Student: The target is an anti-sigma factor antagonist from Burkholderiales, or possibly one domain of it: MTTTATYKAIGRLDTLNASAVEKNLLALLVDDVQSITMDLSELDFISSAGLRVLLVVAKAAKAKGGKLLVQSLKPSVFEVIKISGFDRIITVQA

The starting binder is a nanobody, numbered sequentially along its chain: DVQLVESGGGLVNPGGSLRLSCAASGRTFSDHAMGWFRQAPGKEREFVVAILSPSITLDAVSLEGRFTISRDNAKNTVYLQINSLRPEDTAVYYCASTLGILRRRLSRPNEYDYWGQGTLVTVSS

This is the structural model for those sequences.
Amino acid sequence: MTTTATYKAIGRLDTLNASAVEKNLLALLVDDVQSITMDLSELDFISSAGLRVLLVVAKAAKAKGGKLLVQSLKPSVFEVIKISGFDRIITVQA
Amino acid sequence: DVQLVESGGGLVNPGGSLRLSCAASGRTFSDHAMGWFRQAPGKEREFVVAILSPSITLDAVSLEGRFTISRDNAKNTVYLQINSLRPEDTAVYYCASTLGILRRRLSRPNEYDYWGQGTLVTVSS
Repeated sequence: MTTTATYKAIGRLDTLNASAVEKNLLALLVDDVQSITMDLSELDFISSAGLRVLLVVAKAAKAKGGKLLVQSLKPSVFEVIKISGFDRIITVQA
Repeated sequence: DVQLVESGGGLVNPGGSLRLSCAASGRTFSDHAMGWFRQAPGKEREFVVAILSPSITLDAVSLEGRFTISRDNAKNTVYLQINSLRPEDTAVYYCASTLGILRRRLSRPNEYDYWGQGTLVTVSS
């Protein structure tokens, strides 16, 4: 337990890139990485596929004893997460 | 082959800041993960930070976020910004690179194929 990973998402997290982002994030959860921080300050849009990525990665991080932190959400993206109920499943930090 | 050259080391006062550079030459390195390591006298080489892509960085938790990595692909250069310098940060700082492999343990020195010669940072006491 000595490292953390930060992922900065820019523009969109949708069906066009969700699978690749998921694959990249899951690959970060190796021996030394317990937690992932998602910096969403430049994210303008998130689809249902993007929300599923957050859920899958949060579950994987929790299985390793860590967590997924989501921070710096723009209001429009926060509303999608809140309406979908995902704020009860993932940790949102200002 | 990739050749890495660090620069920017020197003597600094505690609490100060320093920016190190790592210039890459030879083959293109835009697909490489880049890391910074350090080695204090009598200690093992220690992971500091890495950048895997424009979106993904790794940080050593023990360094409390005082170290920030950035990359300028147009200049084939990686930077290390060091803030709030402490005497225990005195070390030779090394830049390292490897072809980006997402399943690698990039906090481990063994995972890097190319290394610079290092630049010395001395924090006065």

How does it sit?

Tutor: All structures and binding outcomes here are computed, not measured. Binder residues Ser55, Thr57, Asp59 and Val61, in and just after CDR2, pair backbone to backbone with the target's strand at Lys8, Thr6, Thr4 and Thr2. Binder Ile56 rests on target Tyr7 and Leu28, and framework Phe47 on target Thr3. From CDR3, Leu102 touches the target's helix at Asn24, while Arg105, Ser107 and Arg108 meet its acidic loop at Asp31 and Asp32.

Student: What does the first trial, with binder mutations I56L, L58Y and R105Y, do?

Tutor: Computed binding goes down sharply. No reliable pose emerges, so the cause is uncertain. A tyrosine at 58 may crowd target Ala5, and Tyr105 cannot make arginine's salt bridge to target Asp31.

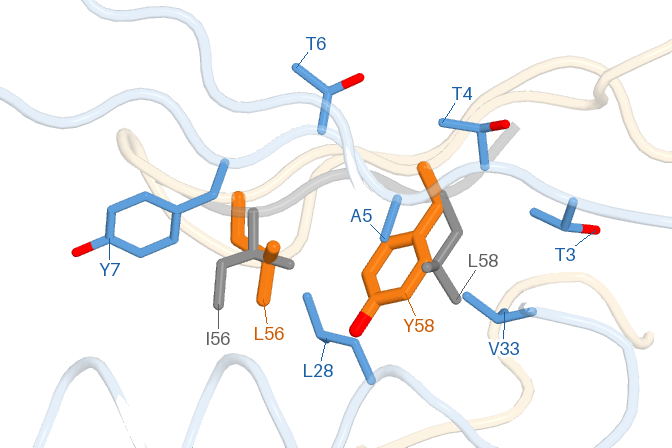
L58Y and I56L near target Ala5, Tyr7 and Leu28, with old side chains gray, new ones orange and target residues blue. The close-ups each come from a single predicted structure, whose polar contacts are dashed; the text follows the consensus of the predictions, so the two can differ.

Student: And P54I, S55L and N110S?

Tutor: Predicted affinity holds about level. Leu55 keeps the backbone pairing but trades serine's side-chain hydrogen bond and its contact with target Tyr7 for packing on Lys8 and Ile10. Binder positions 54 and 110 make no lasting contact, and Arg108 loses its salt bridge.

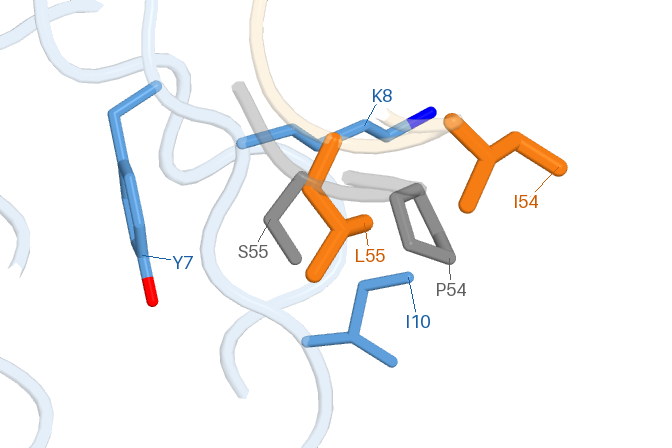
S55L and P54I with target Tyr7, Lys8 and Ile10.

Student: What about S55L with T57A and R108K?

Tutor: That is expected to hurt. Leu55 sits as before, and Ala57 still pairs with target Thr6, but Lys108 does not take over the salt bridge to Asp32. That bridge also vanished in the previous trial, so threonine's preference for strands may matter too.

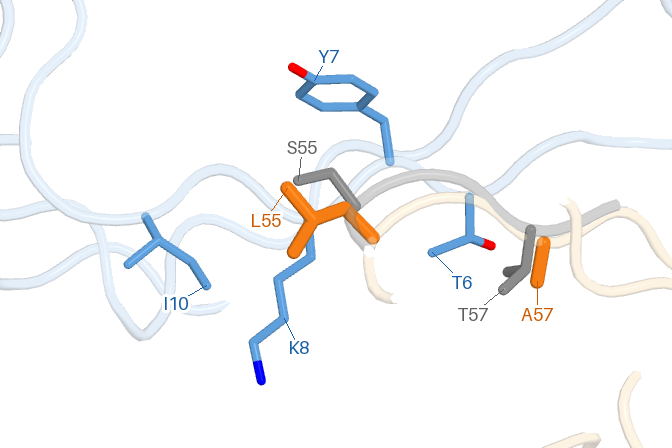
S55L and T57A along target Thr6, Tyr7, Lys8 and Ile10.

Student: R104N alone?

Tutor: Computed binding is essentially unchanged. Arginine only grazes target Val30, whereas asparagine settles against it. Losing binder Arg108's bridge to Asp32 may offset that.

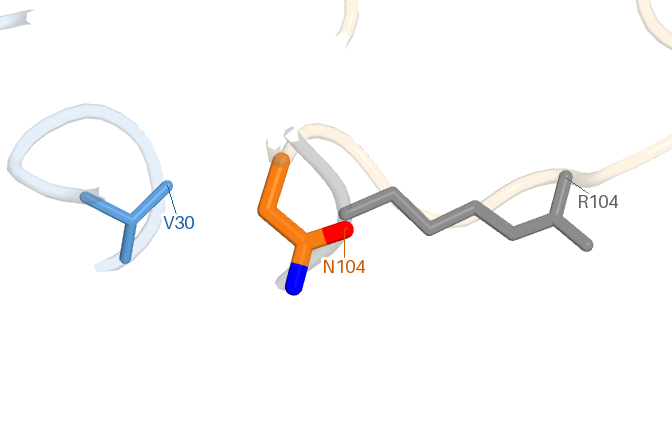
R104N beside target Val30.

Student: T57Q, L102D and S107R?

Tutor: A large predicted loss, with no dependable pose. Asp102 puts charge where leucine touched target Asn24, and Arg107 is far bulkier than the serine that bonded to Asp32. Either could contribute, as could Gln57.

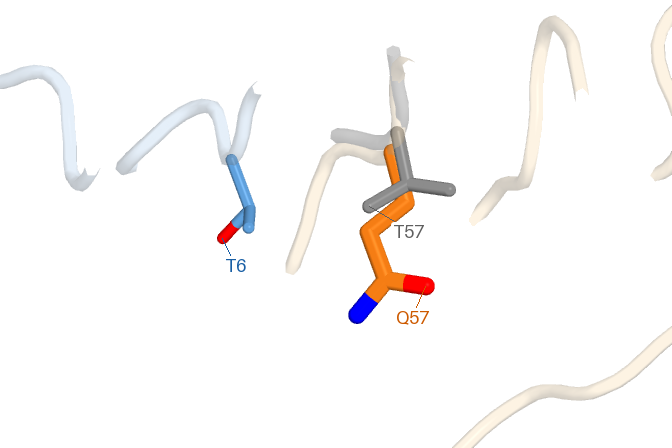
T57Q beside target Thr6.

Student: L102M, R103P and S107R?

Tutor: These are expected to reduce affinity greatly, and the pose is again unresolved. The shared S107R suggests that an acidic loop need not welcome another arginine. However, proline could also distort CDR3 at 103, which previously just brushed target Val30.

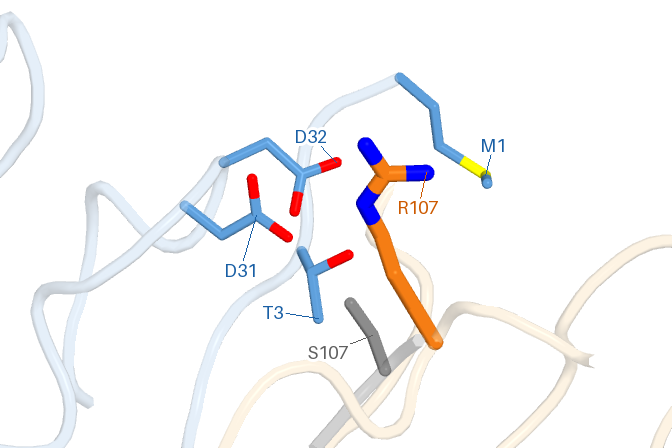
S107R near target Met1, Thr3, Asp31 and Asp32.

Student: How does S55P fare?

Tutor: Computed binding goes down. Proline retains a backbone bond to target Lys8, but serine's side-chain bond and packing on Tyr7 disappear with nothing in exchange. Its rigid ring may also suit the strand edge poorly.

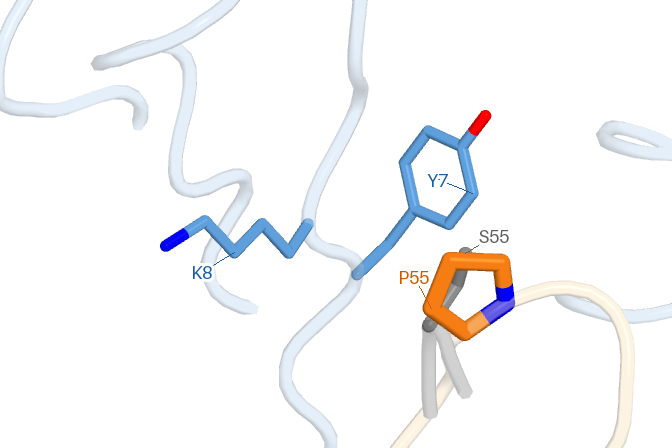
S55P facing target Tyr7 and Lys8.

Student: And L58Q?

Tutor: It is expected to enhance affinity, making this the best design so far. Leucine rested on target Ala5, whereas glutamine hydrogen-bonds to Thr3 and Asp32 and packs on Thr3 and Val33. Linking the target's strand and loop apparently outweighs losing binder Arg108's bridge to Asp32.

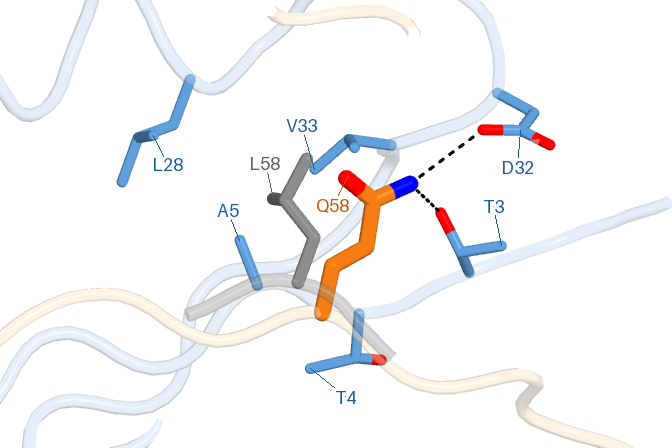
L58Q among target Thr3, Ala5, Asp32 and Val33.

Student: From there, P54V, S55T and Q58L?

Tutor: A predicted loss, so Gln58 stays. Leu58 packs on target Thr3 and Ala5 but cannot make glutamine's hydrogen bonds, Thr55 lacks serine's side-chain bond, and Val54 makes no steady contact. Binder Phe47 also leaves Thr3. Added CDR3 contacts with the helix seem insufficient to compensate.

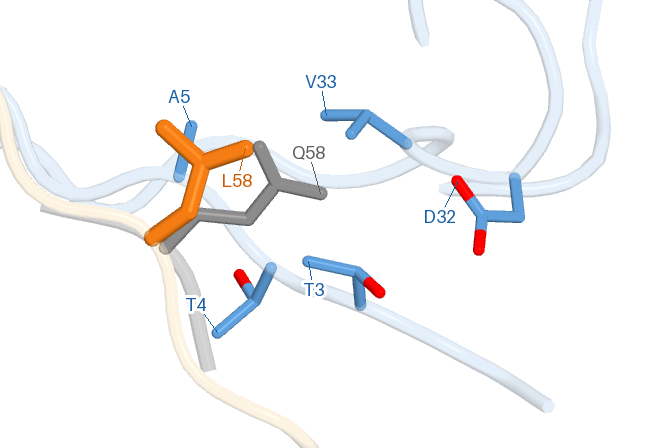
Q58L near target Thr3, Ala5, Asp32 and Val33.

Student: I56R, R104E and R108G?

Tutor: Computed binding drops steeply, and no trustworthy pose remains. Plausibly, Arg56 is ill suited to the hydrophobic patch of target Tyr7 and Leu28. Gly108 also removes a salt bridge, by now with Asp31, and Glu104 adds negative charge near that acidic loop.

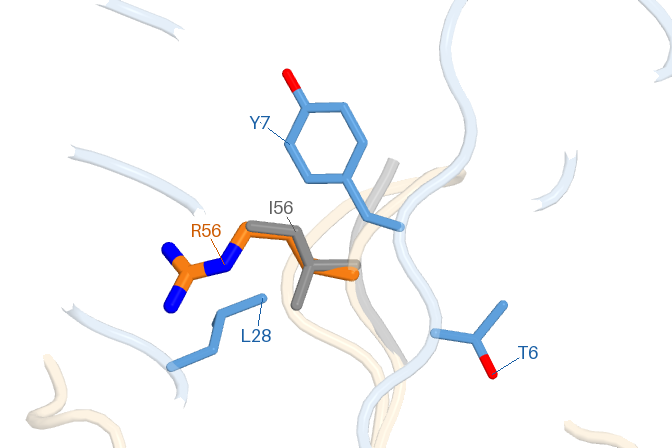
I56R laid onto the earlier design's pose, with target Thr6, Tyr7 and Leu28.

Student: H32Y, L52Q and Q58L?

Tutor: Together they are expected to help, and all carry forward. Leu58 again swaps hydrogen bonds for packing on target Thr3 and Ala5. Gln52 only skims target Leu28, and CDR1's Tyr32 has no lasting contact. Binder Leu102 gains target Lys23 and Ala27, and Val61 gains Thr4, so the benefit may be indirect, though no single mutation can be credited.

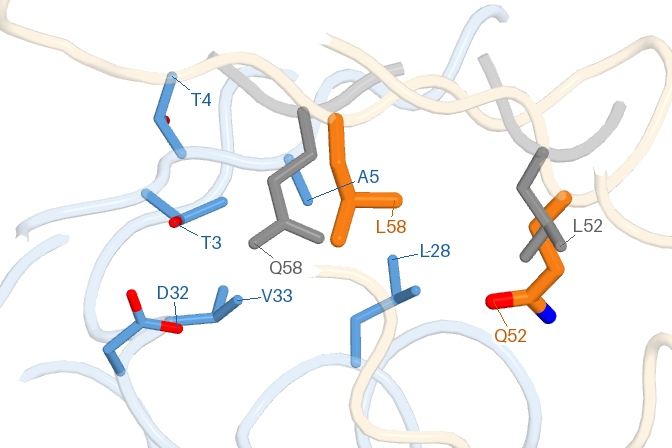
Q58L and L52Q with target Thr3, Ala5, Leu28, Asp32 and Val33.

Student: What about S55T by itself?

Tutor: It makes little predicted difference. Threonine loses contact with target Tyr7 but preserves the backbone pairing with Lys8, which seems sufficient here. Serine stays.

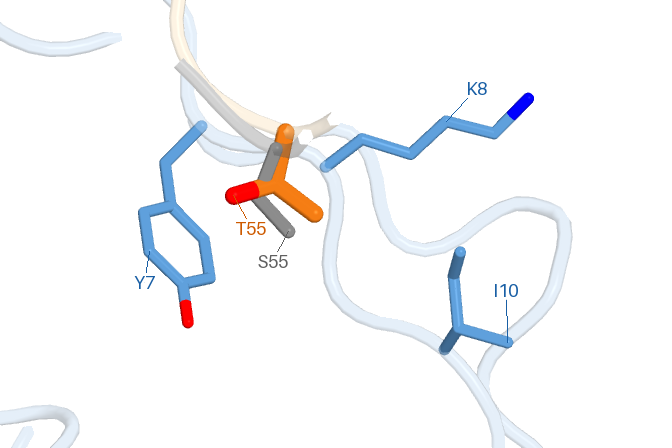
S55T by target Tyr7, Lys8 and Ile10.

Student: D59T, L102H and R103F?

Tutor: They are expected to hurt badly. Thr59 still pairs with target Thr4, but His102 abandons Lys23, Asn24 and Ala27, and Phe103 loses arginine's packing on Ala27 and Val30. Binder Ser107 and Arg108 also lose contacts with Asp31, so a loosened CDR3 is a likely cause.

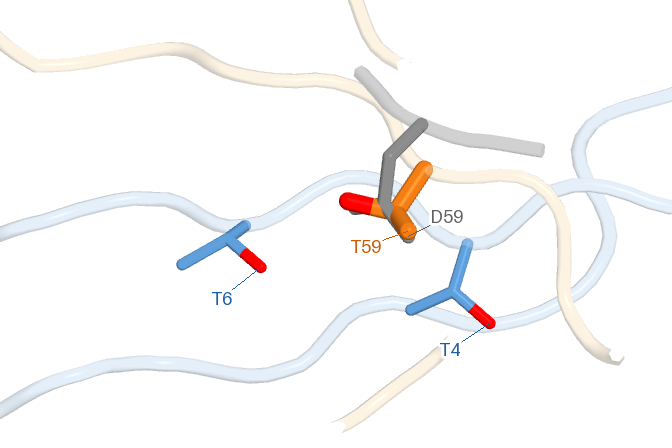
D59T beside target Thr4 and Thr6.

Student: S55Q, G100I and R103G?

Tutor: Computed binding goes up, giving a new best design so far. Gln55 keeps the backbone pairing and adds side-chain hydrogen bonds to target Tyr7 and the Lys8 backbone, while packing on both. Ile100 makes no steady contact, and Gly103 largely withdraws from target Ala27 and Val30. Glutamine's reach is an appealing explanation, but the other mutations could be reshaping CDR3.

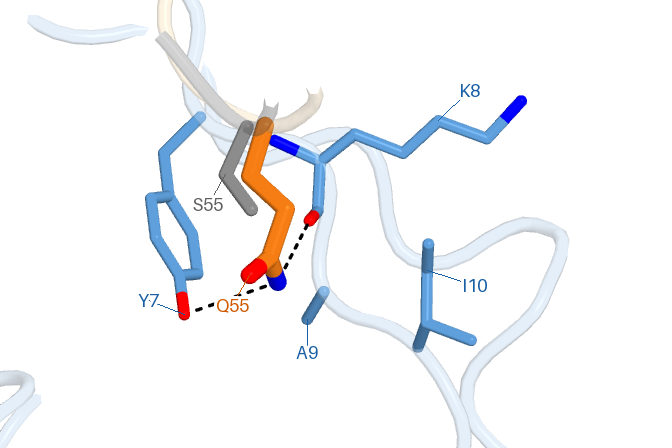
S55Q along target Tyr7, Lys8, Ala9 and Ile10.

Student: L102M alone?

Tutor: Predicted affinity stays much the same, and leucine is retained. Methionine keeps target Ala27 but lets go of Lys23 and Asn24, suggesting that partial hydrophobic cover of the helix is enough.

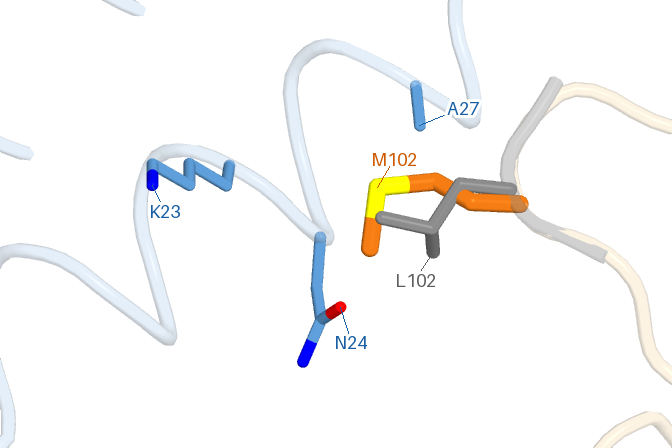
L102M against target Lys23, Asn24 and Ala27.

Student: I56L, D59T and S107D?

Tutor: The predicted loss is large. Leu56 and Thr59 preserve their predecessors' contacts. Asp107, though, bonds to target Thr3 instead of Asp31 and Asp32, and brings its negative charge close to Asp32. Repulsion is the likeliest explanation, with binder Arg105 and Arg108 also losing their packing on Asp31.

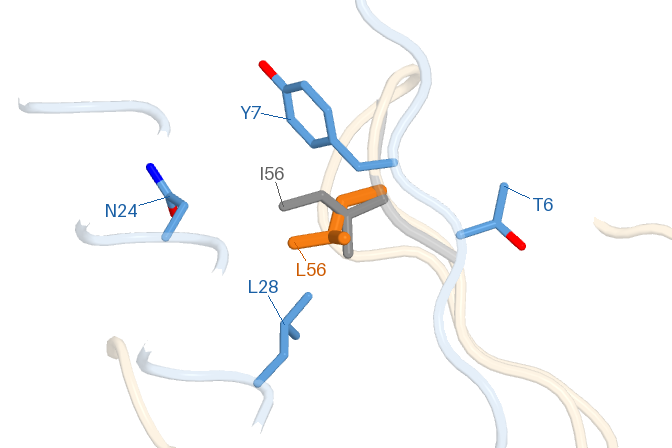
I56L near target Thr6, Tyr7, Asn24 and Leu28.

Student: And R104F?

Tutor: It is expected to reduce affinity. Both side chains merely graze target Val30, so direct contacts explain little. Binder Ser107 loses its bond to Asp31, hinting at a shift in CDR3.

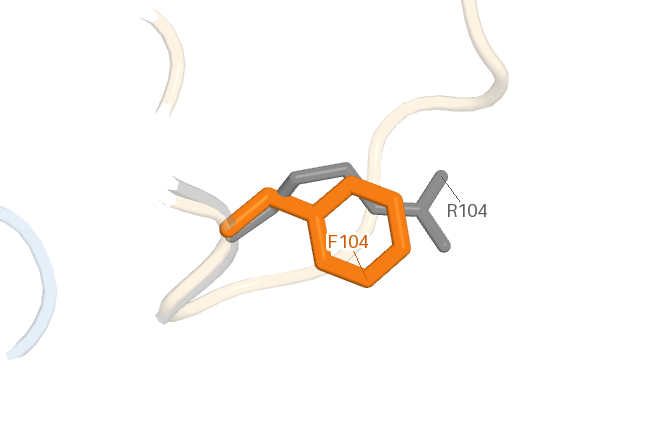
R104F, with no target residue close enough to be drawn.

Student: Q55W, L58K and S107L?

Tutor: Computed binding falls a long way, leaving no credible pose. Trp55 may be too bulky beside target Tyr7 and Lys8, Lys58 brings charge toward Ala5, and Leu107 cannot make serine's bonds to the aspartates. Their effects cannot be separated.

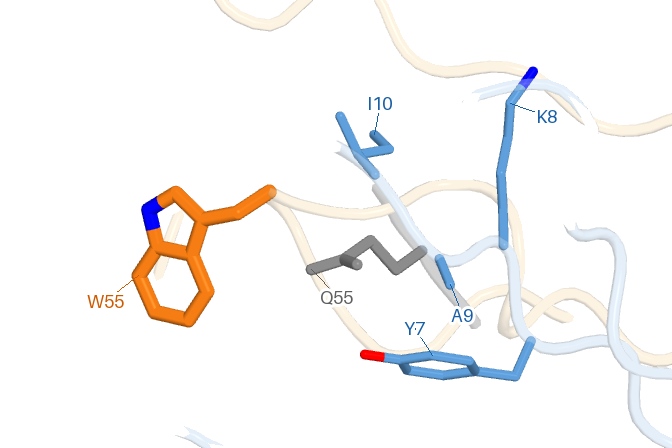
Q55W laid onto the earlier design's pose, with target Tyr7, Lys8, Ala9 and Ile10.

Student: Which design comes out best overall?

Tutor: The one carrying H32Y, L52Q, S55Q, G100I and R103G. It has a confidently modelled interface and is predicted to bind far better than the start.

Its sequence is: DVQLVESGGGLVNPGGSLRLSCAASGRTFSDYAMGWFRQAPGKEREFVVAIQSPQITLDAVSLEGRFTISRDNAKNTVYLQINSLRPEDTAVYYCASTLIILGRRLSRPNEYDYWGQGTLVTVSS

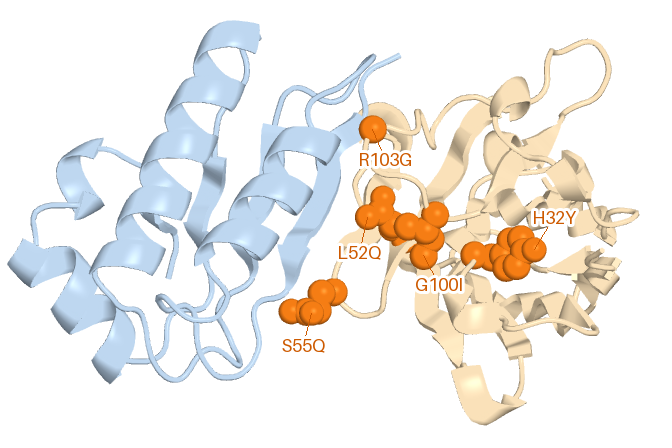
The whole final complex, with the target pale blue, the binder pale orange and side chains that differ from the start as orange spheres.

Student: So what does this target want from a binder?

Tutor: The predictions favor backbone pairing with the target's strand through binder positions 55, 57, 59 and 61. At 55, glutamine adds side-chain bonds, while serine and threonine are workable. They favor hydrophobic Ile56 against target Tyr7 and Leu28, and leucine or methionine at 102 against the helix. Position 58 takes leucine or glutamine, depending on context. The target's Asp31 and Asp32 appear to suit a small hydrogen-bonding residue at binder 107, flanked by Arg105 and Arg108.

The predictions argue against Pro55 and Phe104. Less certainly, since these came in combinations, they disfavor charge at 56, 58 or 102, and acidic or bulky side chains at 107.